Client: The target is a cupin from Polynucleobacter, with this sequence: MNTTQFIELLQQEGYPDPVEVRQTPNGSLGEHTHPFTVKALVIDGSIDITIQGNRKTYSIGDVFQLEFEEPHSESYGATGVIYLASRNH

The starting design is a 66-residue minibinder: NVTEDQVKLALKTAKELAKEMKSRGIENFRIFIYIEKEGNDEYIVLRLIYEENGEIKIKIIEFPPV

This is the structural model for those sequences.
């Protein structure tokens, strides 16, 4: 999915306009939650997201989604990650 | 919640954006870096404000976990 298609998807689903997020090379964050849903498009690098022990890798053009207060951990690729994130409260 | 590596990434990003603005011939731009607080979490925010074709444009980049 490209950026234009992602913006259209967010608008169709009633998600707010996304914000660009950047994370450090080889960085990680332990299990946590947040009081909003997330839909995000990876535009550079990669991110691994682990939910209930299930790890999935998202790369350029991949979309990931996190539910309200969904516990997850994350790690970023050798070049870090850049993604466009929409947070729906 | 703000780490030294995140600060370094934010500063590197600001330098890259400034170089991009200059390479696009955009001289009227400003970059702000600040700490935002959401609940107990602190994270770095970068705000680029620039003028292109007579229109003010804003780009925001955050450096938090998802």
């Amino acid at each position: 999915m490209n950026t234009t298609q992602f913006i259209e998807l967010l608008q169709q689903e009633g998600y707010p306009d996304p914000v660009e997020v950047r994370q450090t090379p080889n960085g990680s964050l332990g299990e946590h939650t947040h009081p909003f849903t997330v839909k995000a498009l990876v535009i550079d690098g990669s991110i691994d997201i682990t939910i209930q022990g299930n790890r999935k890798t998202y790369s350029i053009g991949d979309v990931f989604q996190l539910e309200f207060e969904e516990p997850h951990s994350e790690s970023y690729g050798a070049t870090g990650v850049i993604y466009l994130a929409s947070r729906n409260h | 919640n703000v780490t030294e590596d995140q600060v370094k990434l934010a500063l590197k990003t600001a330098k890259e954006l400034a170089k991009e603005m200059k390479s696009r011939g955009i001289e009227n731009f400003r970059i702000f870096i600040y700490i935002e607080k959401e609940g107990n979490d602190e994270y770095i925010v970068l705000r680029l404000i620039y003028e292109e074709n007579g229109e003010i444009k804003i780009k925001i980049i955050e450096f938090p976990p998802v």

How does it sit on the target?

Consultant: All structures and binding outcomes here are computed predictions, not measurements. The binder's third strand runs along a target strand, with binder E62 making backbone hydrogen bonds to target E20 and R22 and a salt bridge to target R87. The binder's first helix covers target R22 to T24, and its E16 and K59 pair with target R22 and E20 respectively. Binder residues 63 to 66 form a tail that reaches target Y83.

Client: Give a predicted verdict on F63R: tighter, looser, or the same binding?

Consultant: Far looser, by prediction. Binder F63, at the base of the tail, rests against target R22, and with arginine there the binder has no reliable placement. Repulsion between the two arginines is a plausible cause.

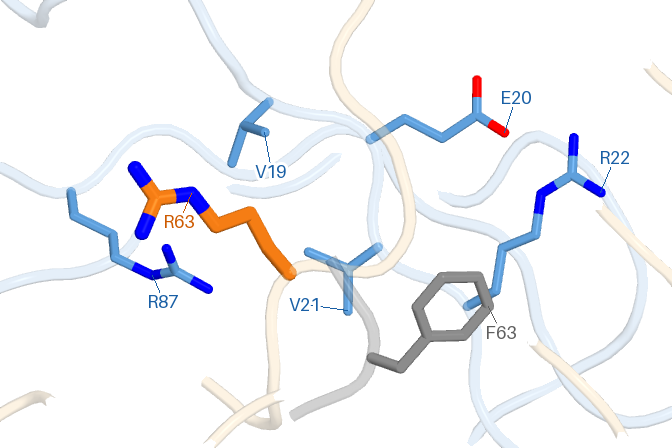
F63R laid onto the earlier pose, with the old side chain gray, the new one orange, and target residues including R22 and R87 blue. Here and below, any dashes link polar atoms that lie close in one sampled model; the description keeps to bonds found in a majority of the models.

Client: Is predicted binding enhanced by the E62L variant?

Consultant: No, it is predicted to be diminished. Leucine keeps the strand's backbone hydrogen bonds and its contact with target V19, but cannot form the salt bridge to target R87. That suggests the negative charge matters in its own right.

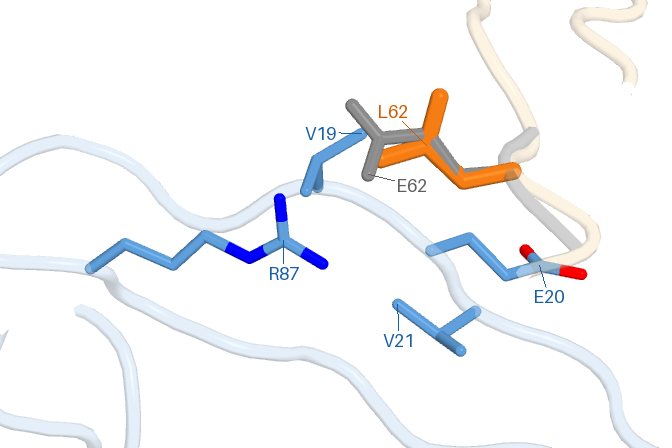
E62L beside target V19, E20, V21 and R87.

Client: Does the Q6L variant enhance modelled binding?

Consultant: No, it reduces modelled binding. Binder Q6, on the first helix, only grazes target Q23 and T24, whereas leucine settles against T24. These contacts don't explain the loss.

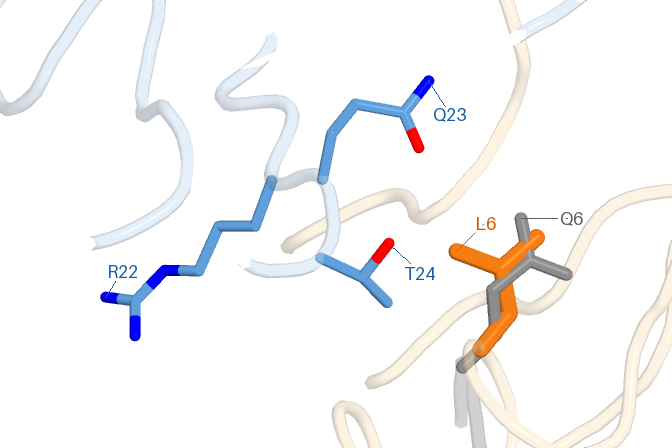
Q6L beside target R22, Q23 and T24.

Client: What is expected to happen to binding if we go with I61F?

Consultant: It is expected to get much weaker. Binder I61 lies on the third strand against target E20 and R22, and the variant finds no dependable pose. The ring may be too bulky to let the strands pair.

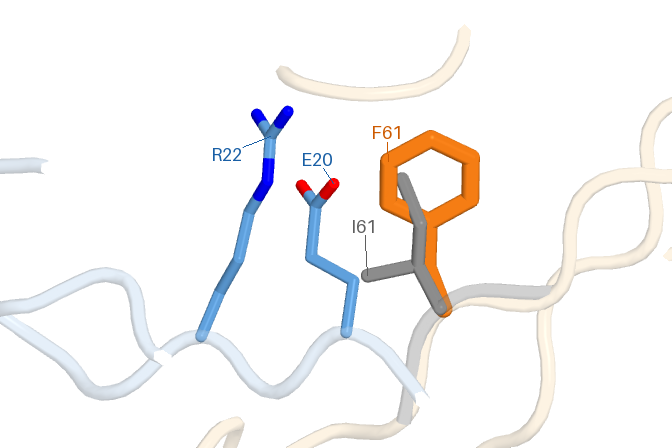
I61F laid onto the earlier pose, with target E20 and R22.

Client: If a variant with I44P, I61V and V66R were made, would it lose predicted grip?

Consultant: No, its predicted grip would tighten, and it becomes the running best. Binder position 44, on the second strand, has no stable target contact before or after. Valine at 61 keeps the contacts with target E20 and R22, while arginine at 66 trades target Y83 for L29, H32 and H34. The edits arrive together, so none can take the credit alone.

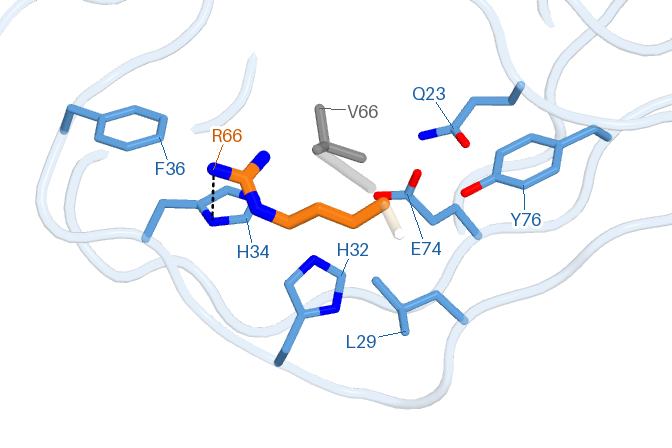
V66R near target L29, H32 and H34, with the old binder laid onto the new pose.

Client: Claim: the variant with V61I, P65H and R66V is a better predicted binder than the running best. Agree or disagree?

Consultant: Disagree; it is predicted to bind far worse. Binder position 61 keeps its partners. Binder P65 brushes target Q23, L29 and Y76, but histidine brushes only L29, and valine at 66 lands on target S28 and Y76. Binder P64 also loses its backbone hydrogen bond to target Q23. The tail seems to shift, though this variant can't show which edit is responsible.

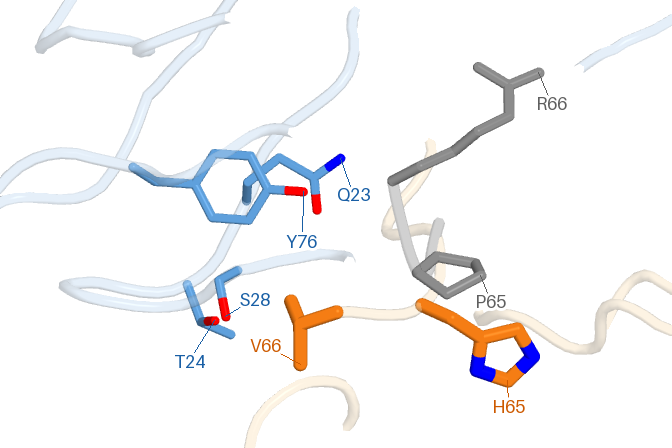
R66V and P65H near target Q23, S28 and Y76, with the old binder laid onto the new pose.

Client: Your verdict on E62H: is predicted binding tighter, looser, or the same?

Consultant: Much looser, as computed. The variant cannot be placed with any certainty, so there are no new contacts to read. Histidine lacks the negative charge that pairs with target R87, which probably contributes.

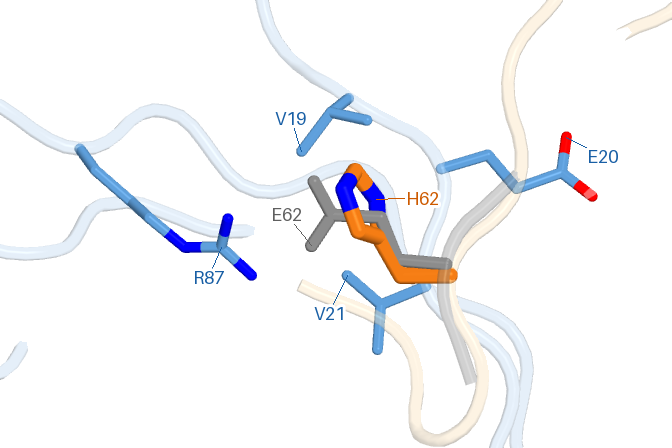
E62H laid onto the earlier pose, with target V19, E20, V21 and R87.

Client: Is computed binding enhanced by R66V alone?

Consultant: Yes, computed binding is enhanced, and this is the new running best. Where arginine leans on target L29, H32 and H34, valine nestles against target F64, L66, E74 and Y83, and its backbone hydrogen-bonds to target H32, H72, E74 and Y83. Binder P65 now rests on target L29. A small nonpolar side chain apparently lets the chain's end enter this pocket. Only I44P and I61V now differ from the start, so one or both must account for the gain over that design.

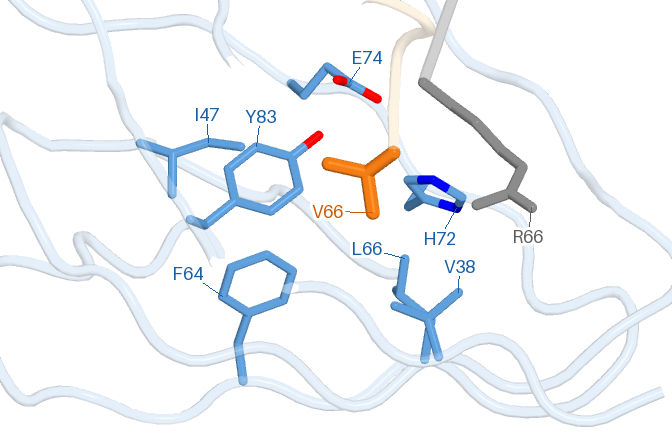
R66V among target F64, L66, H72, E74 and Y83, with the old binder laid onto the new pose.

Client: Does P65H by itself enhance predicted binding?

Consultant: No, it sharply reduces predicted binding. Proline sits against target L29, while histidine hardly reaches it, although binder D5 picks up a contact with target T24. Proline's rigid ring may steer the tail into place, which would also fit the earlier variant containing P65H.

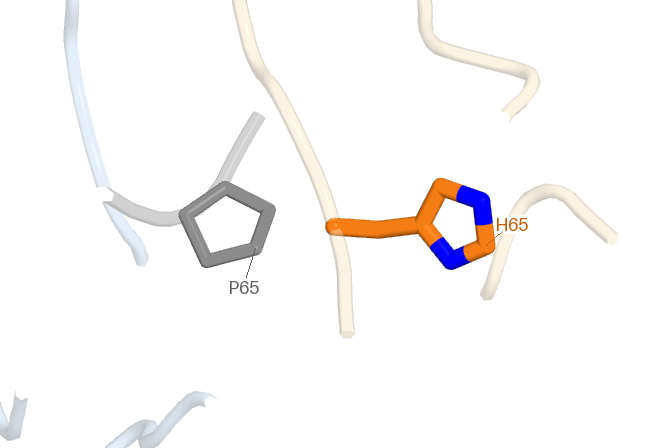
P65H with the old binder laid onto the new pose and no target residue near enough to draw.

Client: What happens to modelled binding if we go with T13F, E38W and K59G?

Consultant: Modelled binding gets far weaker, and no trustworthy pose emerges. In the running best, binder T13 on the helix touches target R22, binder E38 on the first strand hydrogen-bonds to target H89, and binder K59 forms a salt bridge with target E20. Added bulk, lost polar partners or a strand loosened by glycine could each be to blame.

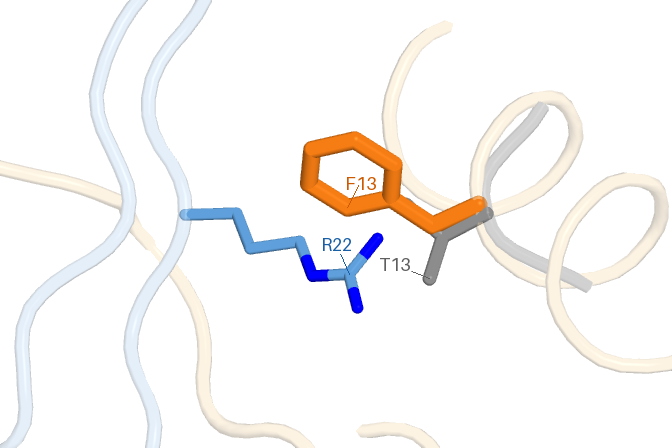
T13F laid onto the earlier pose, with target R22.

Client: Would a variant with K59R, V61I and P64Q be expected to lose grip?

Consultant: No, its expected grip stays about the same, and the edits aren't kept. Like lysine, arginine at 59 pairs with target E20 while lying near the positive target R22. Isoleucine at 61 touches the same residues as valine. Glutamine at 64 keeps the backbone bond to target Q23 and adds a hydrogen bond to target R87, and binder D5 meets target T24. The edits may each be neutral, or they may cancel.

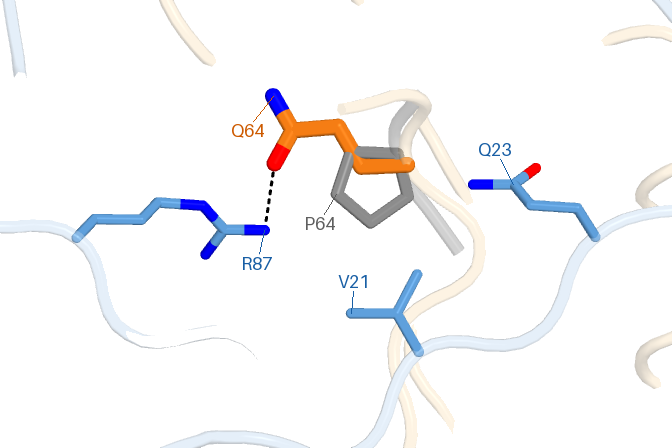
P64Q beside target V21, Q23 and R87.

Client: Claim: F63Y beats the running best in predicted binding. Agree or disagree?

Consultant: Disagree; its predicted binding is far worse. Both rings lie against target R22, so the contacts don't explain why an added hydroxyl costs so much.

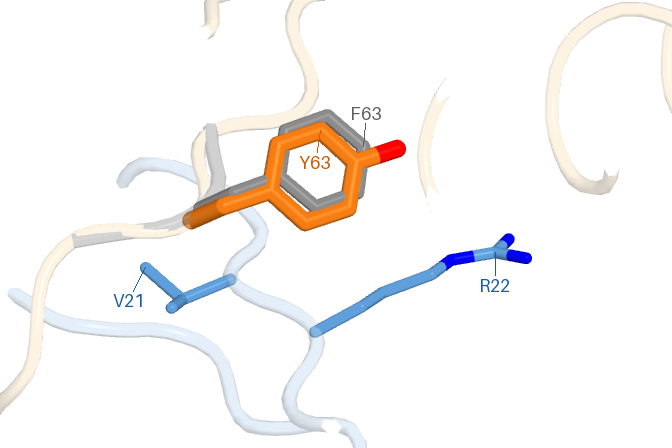
F63Y beside target V21 and R22.

Client: Give a computed verdict on E62Y: tighter, looser, or the same?

Consultant: Far looser, by prediction. The strand pairing and the contact with target V19 survive, and binder F63 gains a backbone hydrogen bond to target Q23, but the salt bridge to target R87 is gone. As with leucine, the missing charge is a likely cause.

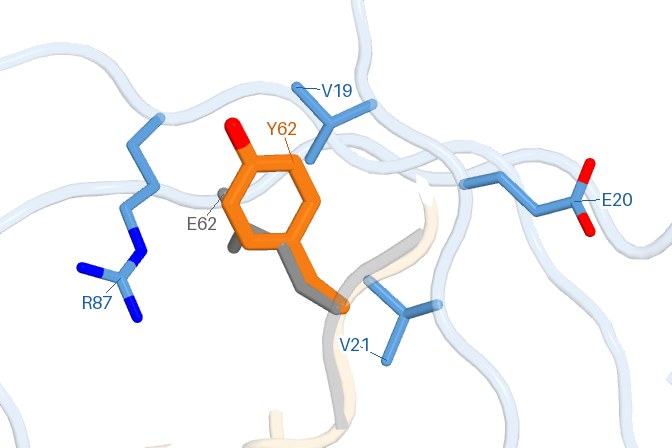
E62Y beside target V19, E20, V21 and R87.

Client: Is predicted binding enhanced by E62H on the current running best?

Consultant: No, it is predicted to be greatly diminished. This time there is a pose to read: histidine preserves the backbone bonds and the contact with target V19, but loses the salt bridge to target R87. Backbone pairing alone appears unable to make up for that.

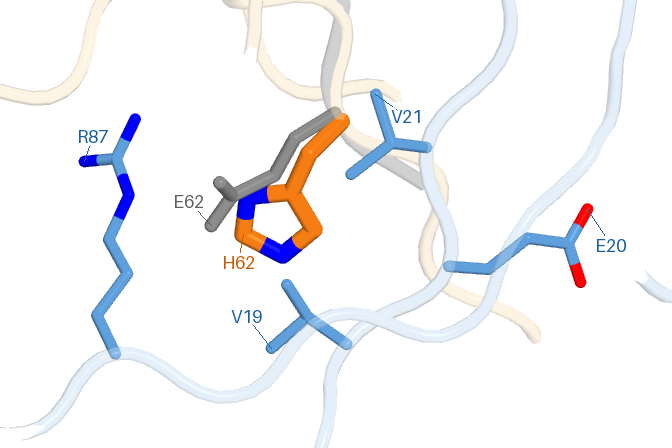
E62H beside target V19, E20, V21 and R87.

Client: Does the P64R variant enhance computed binding?

Consultant: Yes, it enhances computed binding and becomes the running best. Arginine keeps the tail's backbone bond to target Q23 and lies against target R87, despite their like charges. Binder D5 also gains contact with target T24, and binder K59 no longer sits close to target R22. The added packing, or the eased repulsion at K59, may outweigh the cost of bringing two arginines together.

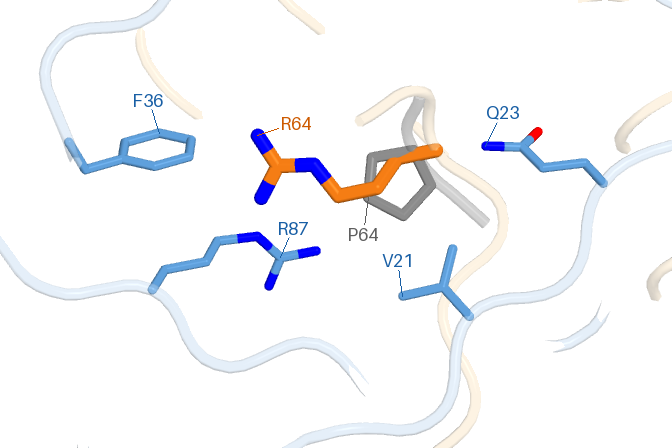
P64R beside target V21, Q23, F36 and R87.

Client: What happens to predicted binding if we go with F63E?

Consultant: Nothing really; it is predicted to be roughly unchanged, so F63 stays. Glutamate gives up the packing against target R22 and gains a backbone hydrogen bond to target Q23. A ring is therefore not essential in this design, perhaps because a negative charge also suits the neighbourhood of target R22.

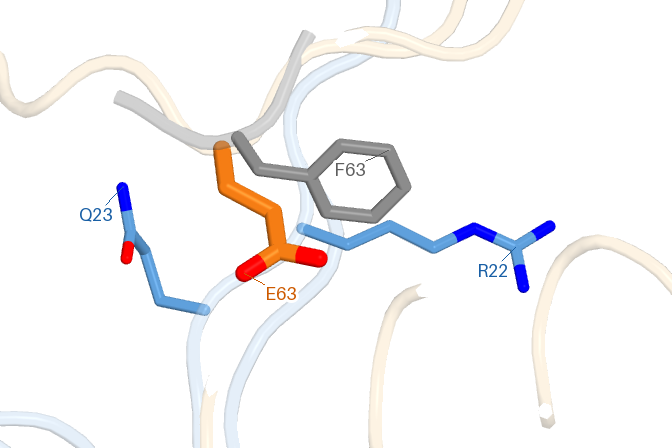
F63E beside target R22 and Q23.

Client: Which design is best overall?

Consultant: The one carrying I44P, I61V and P64R, which has a confidently modelled interface and is predicted to bind far better than the start. Its sequence is: NVTEDQVKLALKTAKELAKEMKSRGIENFRIFIYIEKEGNDEYPVLRLIYEENGEIKIKIVEFRPV

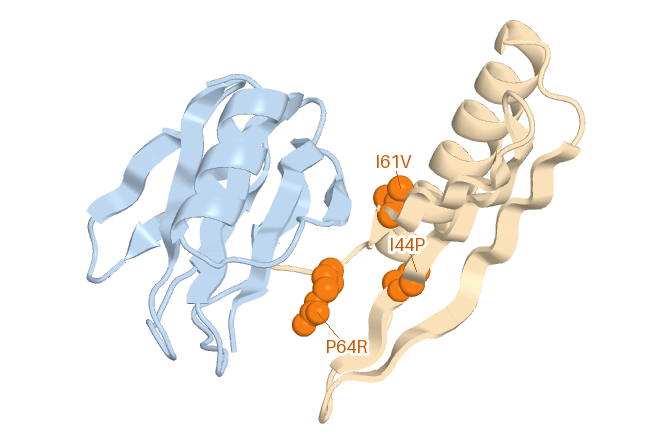
The final complex, with the target pale blue, the binder pale orange, and the side chains changed by I44P, I61V and P64R as orange spheres.

Client: So what does this target want from a binder?

Consultant: The predictions favor a strand paired with target E20 to R22, with glutamate at binder position 62 to reach target R87. Beside it they favor a compact branched residue at 61, with valine there and proline at 44 supported only as a pair. The best design also keeps binder K59 against target E20, and binder L9, T13 and E16 around target R22, though no variant isolates their contributions.

In the binder's tail, the predictions favor phenylalanine or glutamate at 63, arginine at 64, proline at 65 against target L29, and a small nonpolar valine at 66 in the pocket lined by target F64, L66 and Y83. They argue against leucine at binder position 6, phenylalanine at 61, losing the negative charge at 62, arginine or tyrosine at 63, and histidine at 65.